# A nanobody against HypA, side chain by side chain

HypA is a hydrogenase maturation factor, and this one comes from an Altiarchaeales archaeon. The site combines nonpolar and aromatic side chains on helices with nearby loops and exposed strand backbone.

Every structure and binding effect described here is predicted by computer, and none has been measured.

Target sequence: MQMHEFSIAADIVDSAIKEAEDHKAKKIKEILLEIGQLTLINPEQLEFAIQSTASDTIADGLKIRIEILPVEIECEEKHRNKVEYRGKDYFLFLSELKCPECGKPVRIISGKECILKRIVAE

Starting nanobody: QVQLVQSGGGLVQAGGSLRLSCAASVRLSDLILIGWYRQAPGKQRELVADITSFGRTIYADSGKGRFTISRDNAKNTVYLQMNRLKPEDTAVYYCHAISYDNPGESAWGQGTQVTVSS

Backbone model:
């Protein structure tokens, strides 16, 4: 079991509760998370950790929706492309990244997200 | 360009412990991963441990249960705690990182000798 999902879950729940309390809400019903593929966060483990952390809070029993964001790259010619990471050798995947249009080196512009995008509260 | 400054290492008797450090010239949040490889004489360089920007750890089987990778984001530094060292752990240990800005160009530290005597 990887402990980092519980640390991330604690941060997410704390943020959601603070935002809800700032708006005088009494109950959090749902959250939407955007999780980039490069974070290597396991969505099922994260969901479990959030539900566990939310127990006995205003977020108890919340519905959790997770959107996985693909890796997006950009080369110096400003070609933007989405690339798929399918869980193979992580180092090899990263070391072979090149622009599919021109073959030039790239930077990663999306895929590192761990964002609490939306809170539904009452 | 990411620069990695290694410290730690040395000579230790079997069963002992060492802690390796690697300070990055950038924030750890700018790195996709950072960790250690090692190379024993006559062998290829092999993964020891990696940690991602969100704290997921990846361990090679050879050190699993004995080695722990951790980080201090405030110091831009990662650590490898090596316990119950064996003569087979004798190698040069290299810090390694990949950045979001240039993932195709890995950064490597200069290497730190670890020698485990029987």
């Amino acid at each position: 079991m990887q402990m980092h999902e519980f640390s991330i879950a604690a941060d997410i729940v704390d943020s959601a509760i603070k935002e809800a309390e700032d708006h005088k809400a009494k109950k959090i019903k749902e959250i939407l998370l955007e999780i980039g593929q490069l974070t290597l966060i396991n969505p099922e483990q994260l969901e479990f950790a959030i539900q566990s952390t939310a127990s006995d809070t205003i977020a108890d029993g919340l519905k959790i929706r997770i959107e996985i964001l693909p890796v997006e790259i950009e080369c110096e010619e400003k070609h933007r492309n989405k690339v798929e990471y399918r869980g193979k050798d992580y180092f090899l995947f990263l070391s072979e990244l090149k622009c599919p249009e021109c073959g030039k080196p790239v930077r990663i512009i999306s895929g590192k997200e761990c964002i609490l995008k939306r809170i539904v509260a009452e | 360009q990411v620069q990695l400054v290694q410290s730690g290492g040395g000579l230790v008797q079997a069963g002992g412990s060492l802690r390796l450090s690697c300070a990055a010239s950038v924030r750890l949040s700018d790195l996709i991963l950072i960790g250690w490889y090692r190379q024993a004489p006559g062998k290829q360089r092999e993964l020891v441990a990696d940690i991602t920007s969100f704290g997921r750890t990846i361990y090679a089987d050879s050190g699993k249960g004995r080695f722990t990778i951790s980080r201090d984001n405030a110091k831009n530094t990662v650590y490898l705690q090596m316990n119950r060292l064996k003569p087979e752990d004798t190698a040069v240990y290299y810090c390694h990182a990949i950045s979001y800005d240039n993932p195709g160009e890995s950064a490597w530290g200069q290497g730190t000798q670890v020698t485990v005597s029987s």

Numbering is sequential along each chain, with no antibody scheme applied. A script chooses the replacements, always in the nanobody, and each variant is compared with the parent sequence, the best design up to that point.

## The CDR loops and their neighbors

Q: F54 in CDR2 lies against target I8, T39, I41 and C114, while P103 in CDR3 meets target L97 and I108. What do F54D and P103L do together?

A: The variant underperforms badly in silico, and no reliable pose emerges. Aspartate may be costly in such nonpolar surroundings, but losing proline's rigidity could also matter.

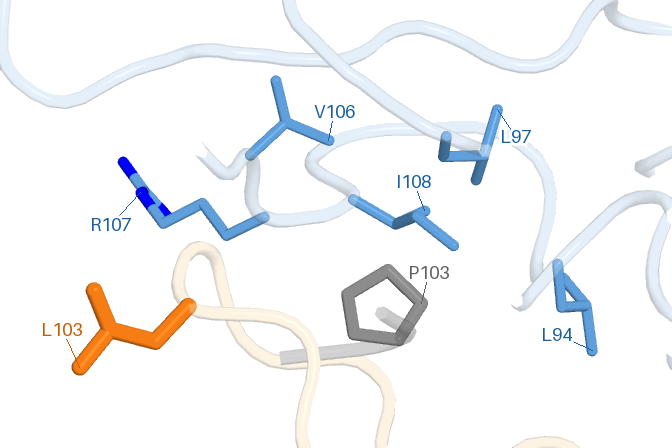
P103L overlaid on the parent's pose near target L97 and I108, with the old side chain gray, the new one orange and target residues blue. Here and below, any dashes link polar atoms that lie close in one sampled model; the text follows the consensus of the predictions, so the two can differ.

Q: G104 in CDR3 only grazes target L94. How does G104F fare?

A: It underperforms by a wide margin in silico, and its placement is uncertain. The loop may need glycine's small size or backbone freedom.

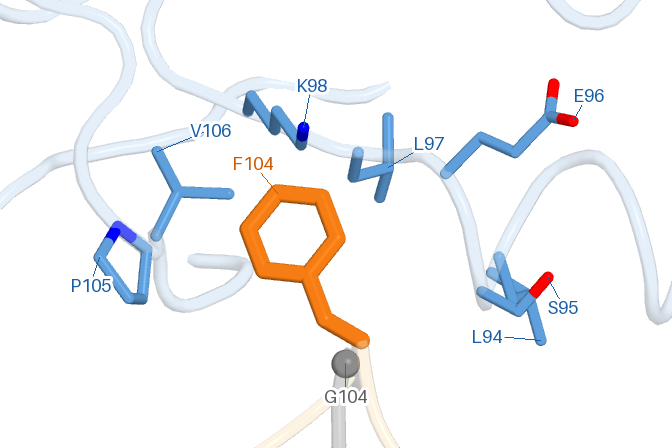
G104F beside target L94, S95 and L97.

Q: L33 in CDR1 touches target Y90, F54 holds its nonpolar patch, and T57 in CDR2 hydrogen-bonds to target Q2. What about L33V, F54Y and T57A?

A: In silico, the trio underperforms. Without a trustworthy pose, the contacts cannot say which replacement is responsible.

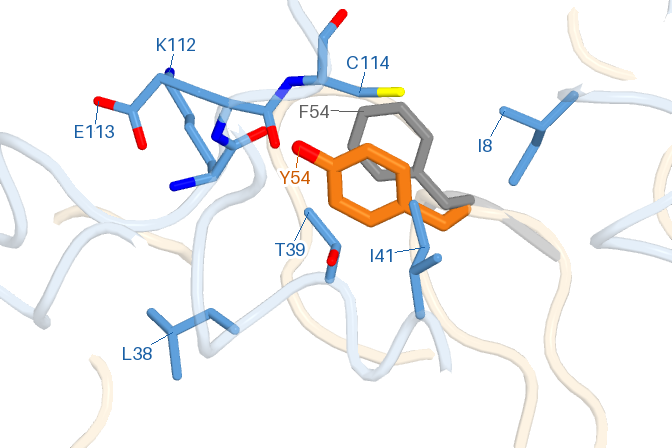
F54Y overlaid on the parent's pose near target T39, I41 and C114.

Q: R56 in CDR2 touches target H4 and L40, hydrogen-bonds to the L40 backbone and forms a salt bridge with target E5. T57 bonds to target Q2. What follows from R56H with T57G?

A: This variant outperforms in silico and becomes the parent sequence. H56 stays against target H4 and L40 without arginine's polar links, and G57 only brushes target Q2. Elsewhere, L33 gains target F91 and L94, and framework Y37 reaches target F91. The salt bridge appears dispensable, perhaps offset by closer packing on that helix.

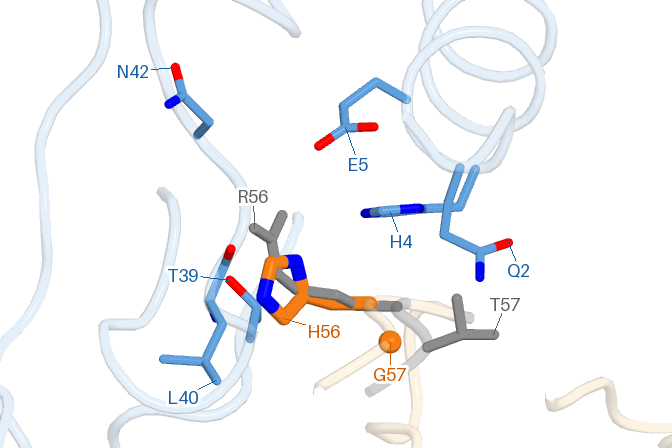
R56H and T57G near target Q2, H4, E5 and L40.

## CDR3 at the target strand, CDR2 at L40

Q: Y100 in CDR3 pairs its backbone with target I108 and rests against that residue and target K112. P103 touches target L97, V106 and I108. How do Y100W and P103G compare?

A: They underperform severely in silico, leaving the complex poorly defined. A larger ring, a looser loop or both might disturb the backbone pairing.

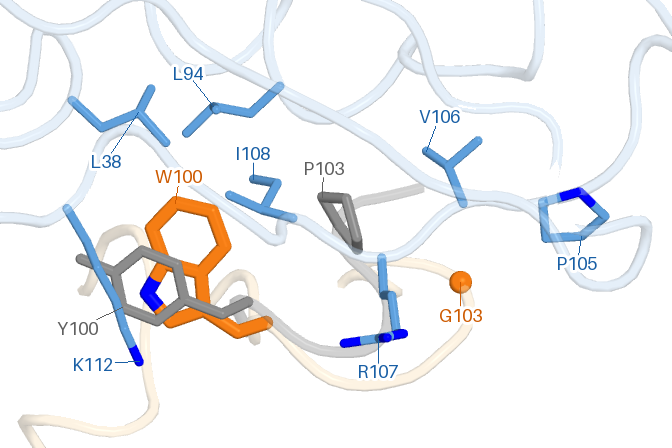
Y100W and P103G overlaid on the parent's pose near target V106, I108 and K112.

Q: H56 sits against target H4 and L40, and Y100 against target I108 and K112. What happens with H56F and Y100F?

A: The pair underperforms in silico. Both phenylalanines keep those contacts, but F54 loses target I41 and I58 loses target Y90. Removing the rings' polar atoms may subtly alter the fit, though neither replacement is isolated.

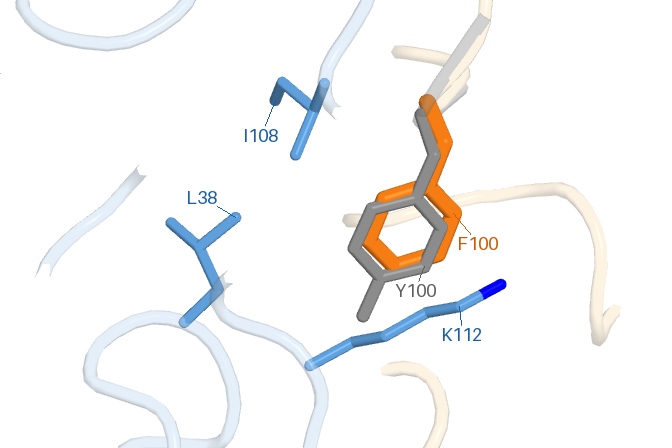
Y100F beside target L38, I108 and K112.

Q: In CDR2, T52 touches target L40, F54 covers target I8, T39, I41 and C114, and G57 skims target Q2. What comes of T52F, F54Y and G57T?

A: Together they outperform in silico, and all are carried forward. F52 spans target L40 and Y90, Y54 keeps the old ring's partners, and T57 brushes target M1. D50 now touches and hydrogen-bonds to target Y90, although I32 and L33 lose some contacts. Better enclosure of target Y90 is a plausible reason, but the credit is shared. F54Y also appeared in an underperforming variant, so context seems to matter.

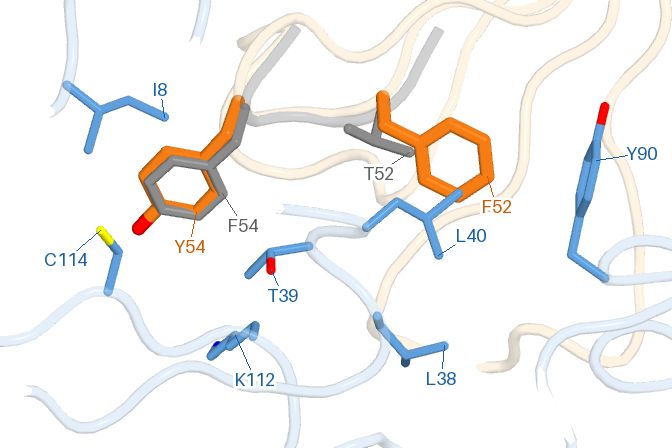
F54Y and T52F among target T39, L40, Y90 and C114.

## The rim and the F91 helix

Q: G104 makes only faint contact with target L94 and S95. What does G104Y do?

A: It underperforms the parent sequence in silico. Yet Y104 reaches target S95, L97, P105 and V106, hydrogen-bonding to the L97 and V106 backbones. These gains do not explain the outcome. As with phenylalanine, giving up glycine may strain the loop.

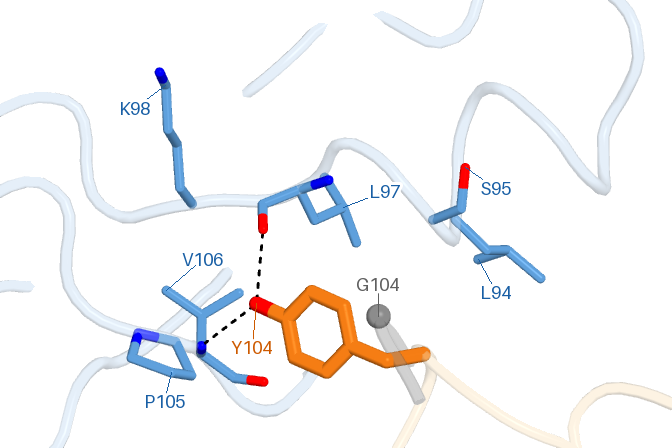
G104Y near target S95, L97, P105 and V106.

Q: T57 just reaches target M1. Does T57I change anything?

A: The variant roughly ties in silico, so threonine stays. I57 hydrogen-bonds to target Q2 through its backbone, which suggests the side chain matters little here.

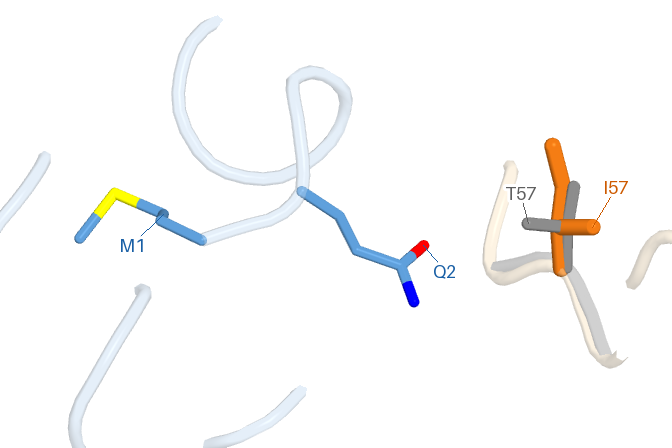
T57I beside target M1 and Q2.

Q: I98 in CDR3 rests against target F91 and L94. What is the effect of I98F?

A: It outperforms in silico and joins the parent sequence. F98 keeps the same partners, while contacts return between I32 and target I108 and between Y37 and target F91. The broad ring probably fits this nonpolar helix face better, and as the sole replacement it earns the credit.

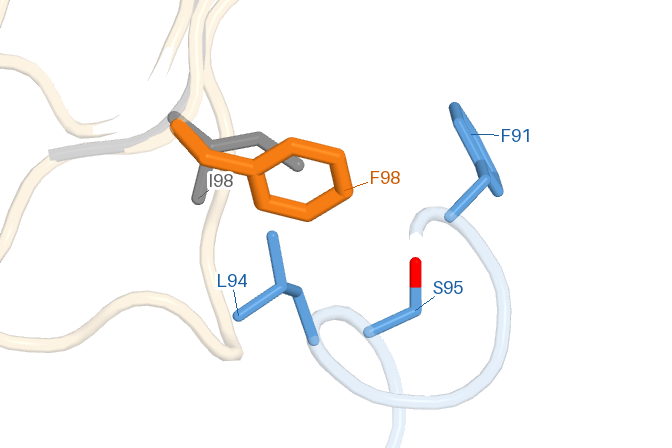
I98F against target F91, L94 and S95.

## Around Y90 and L94

Q: D50 in CDR2 hydrogen-bonds to target Y90, Y54 touches target T39, I41 and C114, and N102 in CDR3 pairs backbones with target V106. How do D50F, Y54L and N102Y fare?

A: In silico, they underperform heavily. F50 meets target F91 instead of Y90, L54 loses target I41, and Y102 keeps the pairing while adding packing against target P105 and V106. I58 also trades target Y90 for F91. The looser hold on target Y90 may contribute, though any of these replacements could be costly.

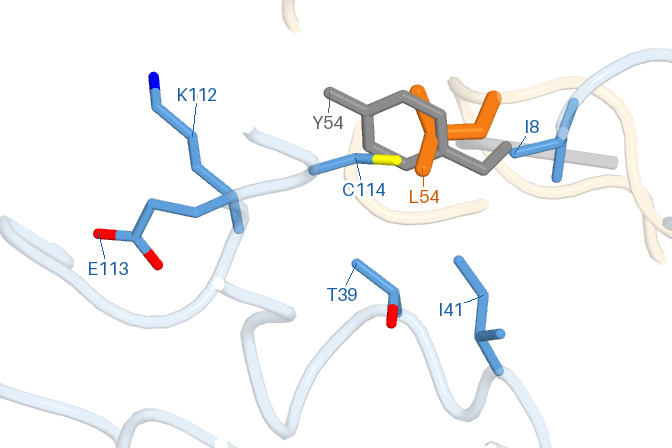
Y54L near target T39, I41 and C114.

Q: I32 in CDR1 touches target L94 and I108, and F52 bridges target L40 and Y90. What about I32D with F52G?

A: This pair underperforms dramatically in silico. Neither new residue holds a lasting contact, and the nanobody shifts, losing the hydrogen bonds from D50 to target Y90 and from N102 to target V106. Swapping nonpolar bulk for a charge and a gap likely undermines the interface's core.

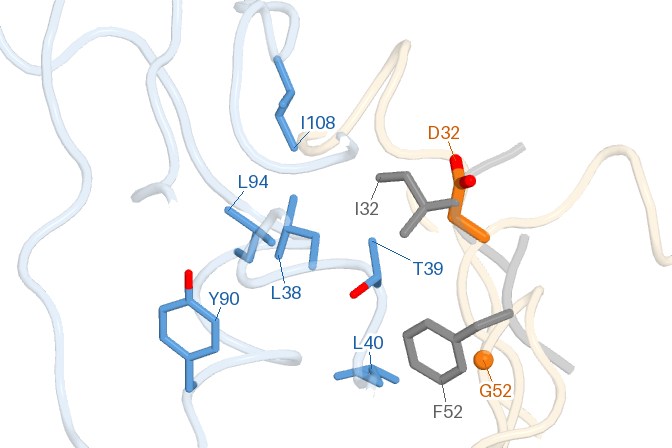
F52G and I32D near target L40, Y90, L94 and I108.

Q: With I32 between target L94 and I108, how does I32L compare?

A: Leucine underperforms in silico. It keeps target L94 but exchanges target I108 for L38, and Y100 also loses its packing against target I108. Isoleucine's branching seems to matter alongside its nonpolar character.

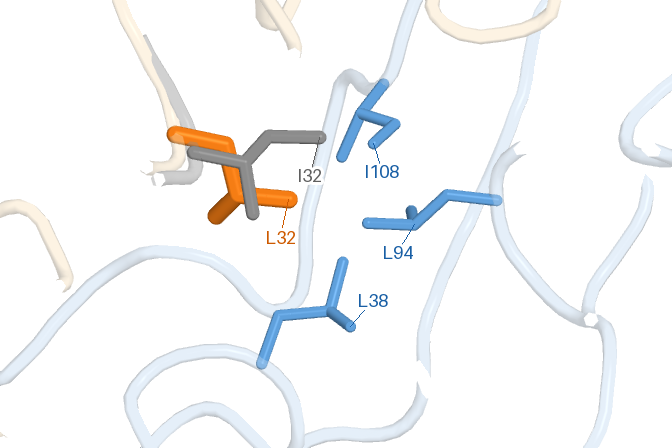
I32L among target L38, L94 and I108.

## The strand edge and the target's N-terminus

Q: D101 in CDR3 has only glancing contact with target V106 and R107. What does D101G do?

A: It underperforms sharply in silico, with no dependable pose. So little contact does not explain this. Aspartate may shape the loop between the backbone-paired Y100 and N102, or complement the charge of target R107.

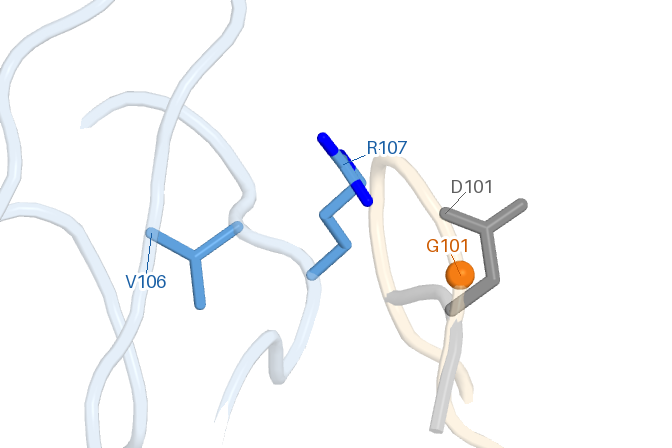
D101G overlaid on the parent's pose near target V106 and R107.

Q: H56 now touches target Q2, H4 and L40 and hydrogen-bonds to the L40 backbone. How does H56I fare?

A: The two come out about level in silico, and histidine remains. I56 lacks the hydrogen bond but lies against target L40 and I41, and I58 gains target L40. Nonpolar packing may make up the difference.

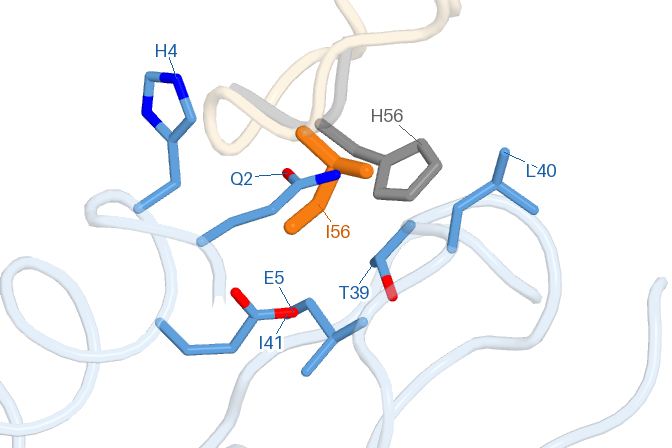
H56I near target H4, L40 and I41.

Q: L33 touches target Y90, T57 now hydrogen-bonds to target Q2, and Y100 lies along target I108 and K112. What results from L33Y, T57S and Y100R?

A: The combination underperforms greatly in silico, and its pose cannot be trusted. Tyrosine might crowd target Y90, or arginine might be repelled by target K112, but the causes cannot be separated.

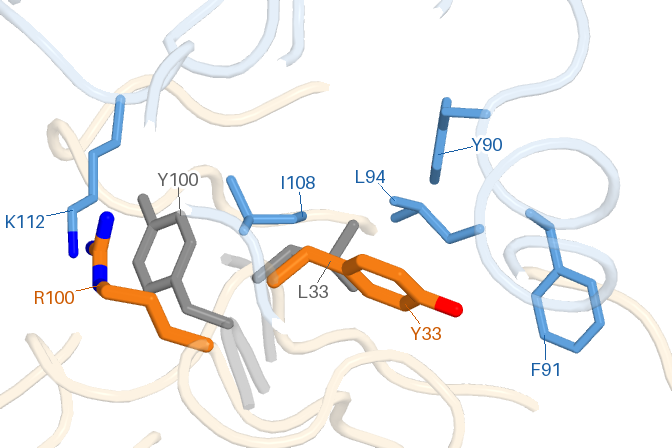
Y100R and L33Y overlaid on the parent's pose near target Y90, I108 and K112.

## What the predictions favor on HypA

The best design is the I98F variant, which also carries T52F, F54Y and R56H, with threonine restored at position 57. It far outperforms the starting nanobody in silico, and its interface is predicted with confidence.

Final nanobody: QVQLVQSGGGLVQAGGSLRLSCAASVRLSDLILIGWYRQAPGKQRELVADIFSYGHTIYADSGKGRFTISRDNAKNTVYLQMNRLKPEDTAVYYCHAFSYDNPGESAWGQGTQVTVSS

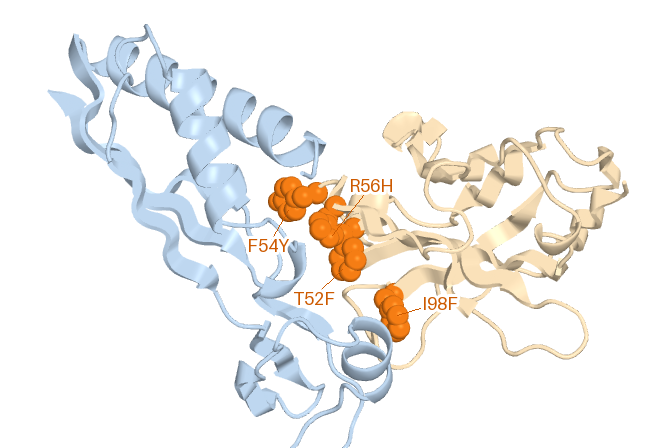
The final complex, with the target pale blue, the nanobody pale orange and side chains that differ from the start as orange spheres.

The predictions favor aromatic and nonpolar cover for target Y90, F91 and L94. Nanobody F98, flanked by Y37, H96 and W108, covers target F91, while I32 links target L94 to I108. F52 bridges target L40 and Y90, with L33, I58 and the hydrogen-bonding D50 also surrounding that tyrosine.

Near target T39, I41 and C114, the favored designs keep an aromatic ring at nanobody position 54. Position 56 accepts histidine or isoleucine against target L40, and position 57 accepts threonine or isoleucine.

Along target V106 and I108, the models favor backbone pairing through nanobody Y100 and N102, with D101, P103 and G104 left intact, although the evidence for Y100, N102 and P103 comes only from combined replacements. They disfavor large rings at 104, glycine at 101, leucine at 32, and combinations that put aspartate on the nonpolar patches.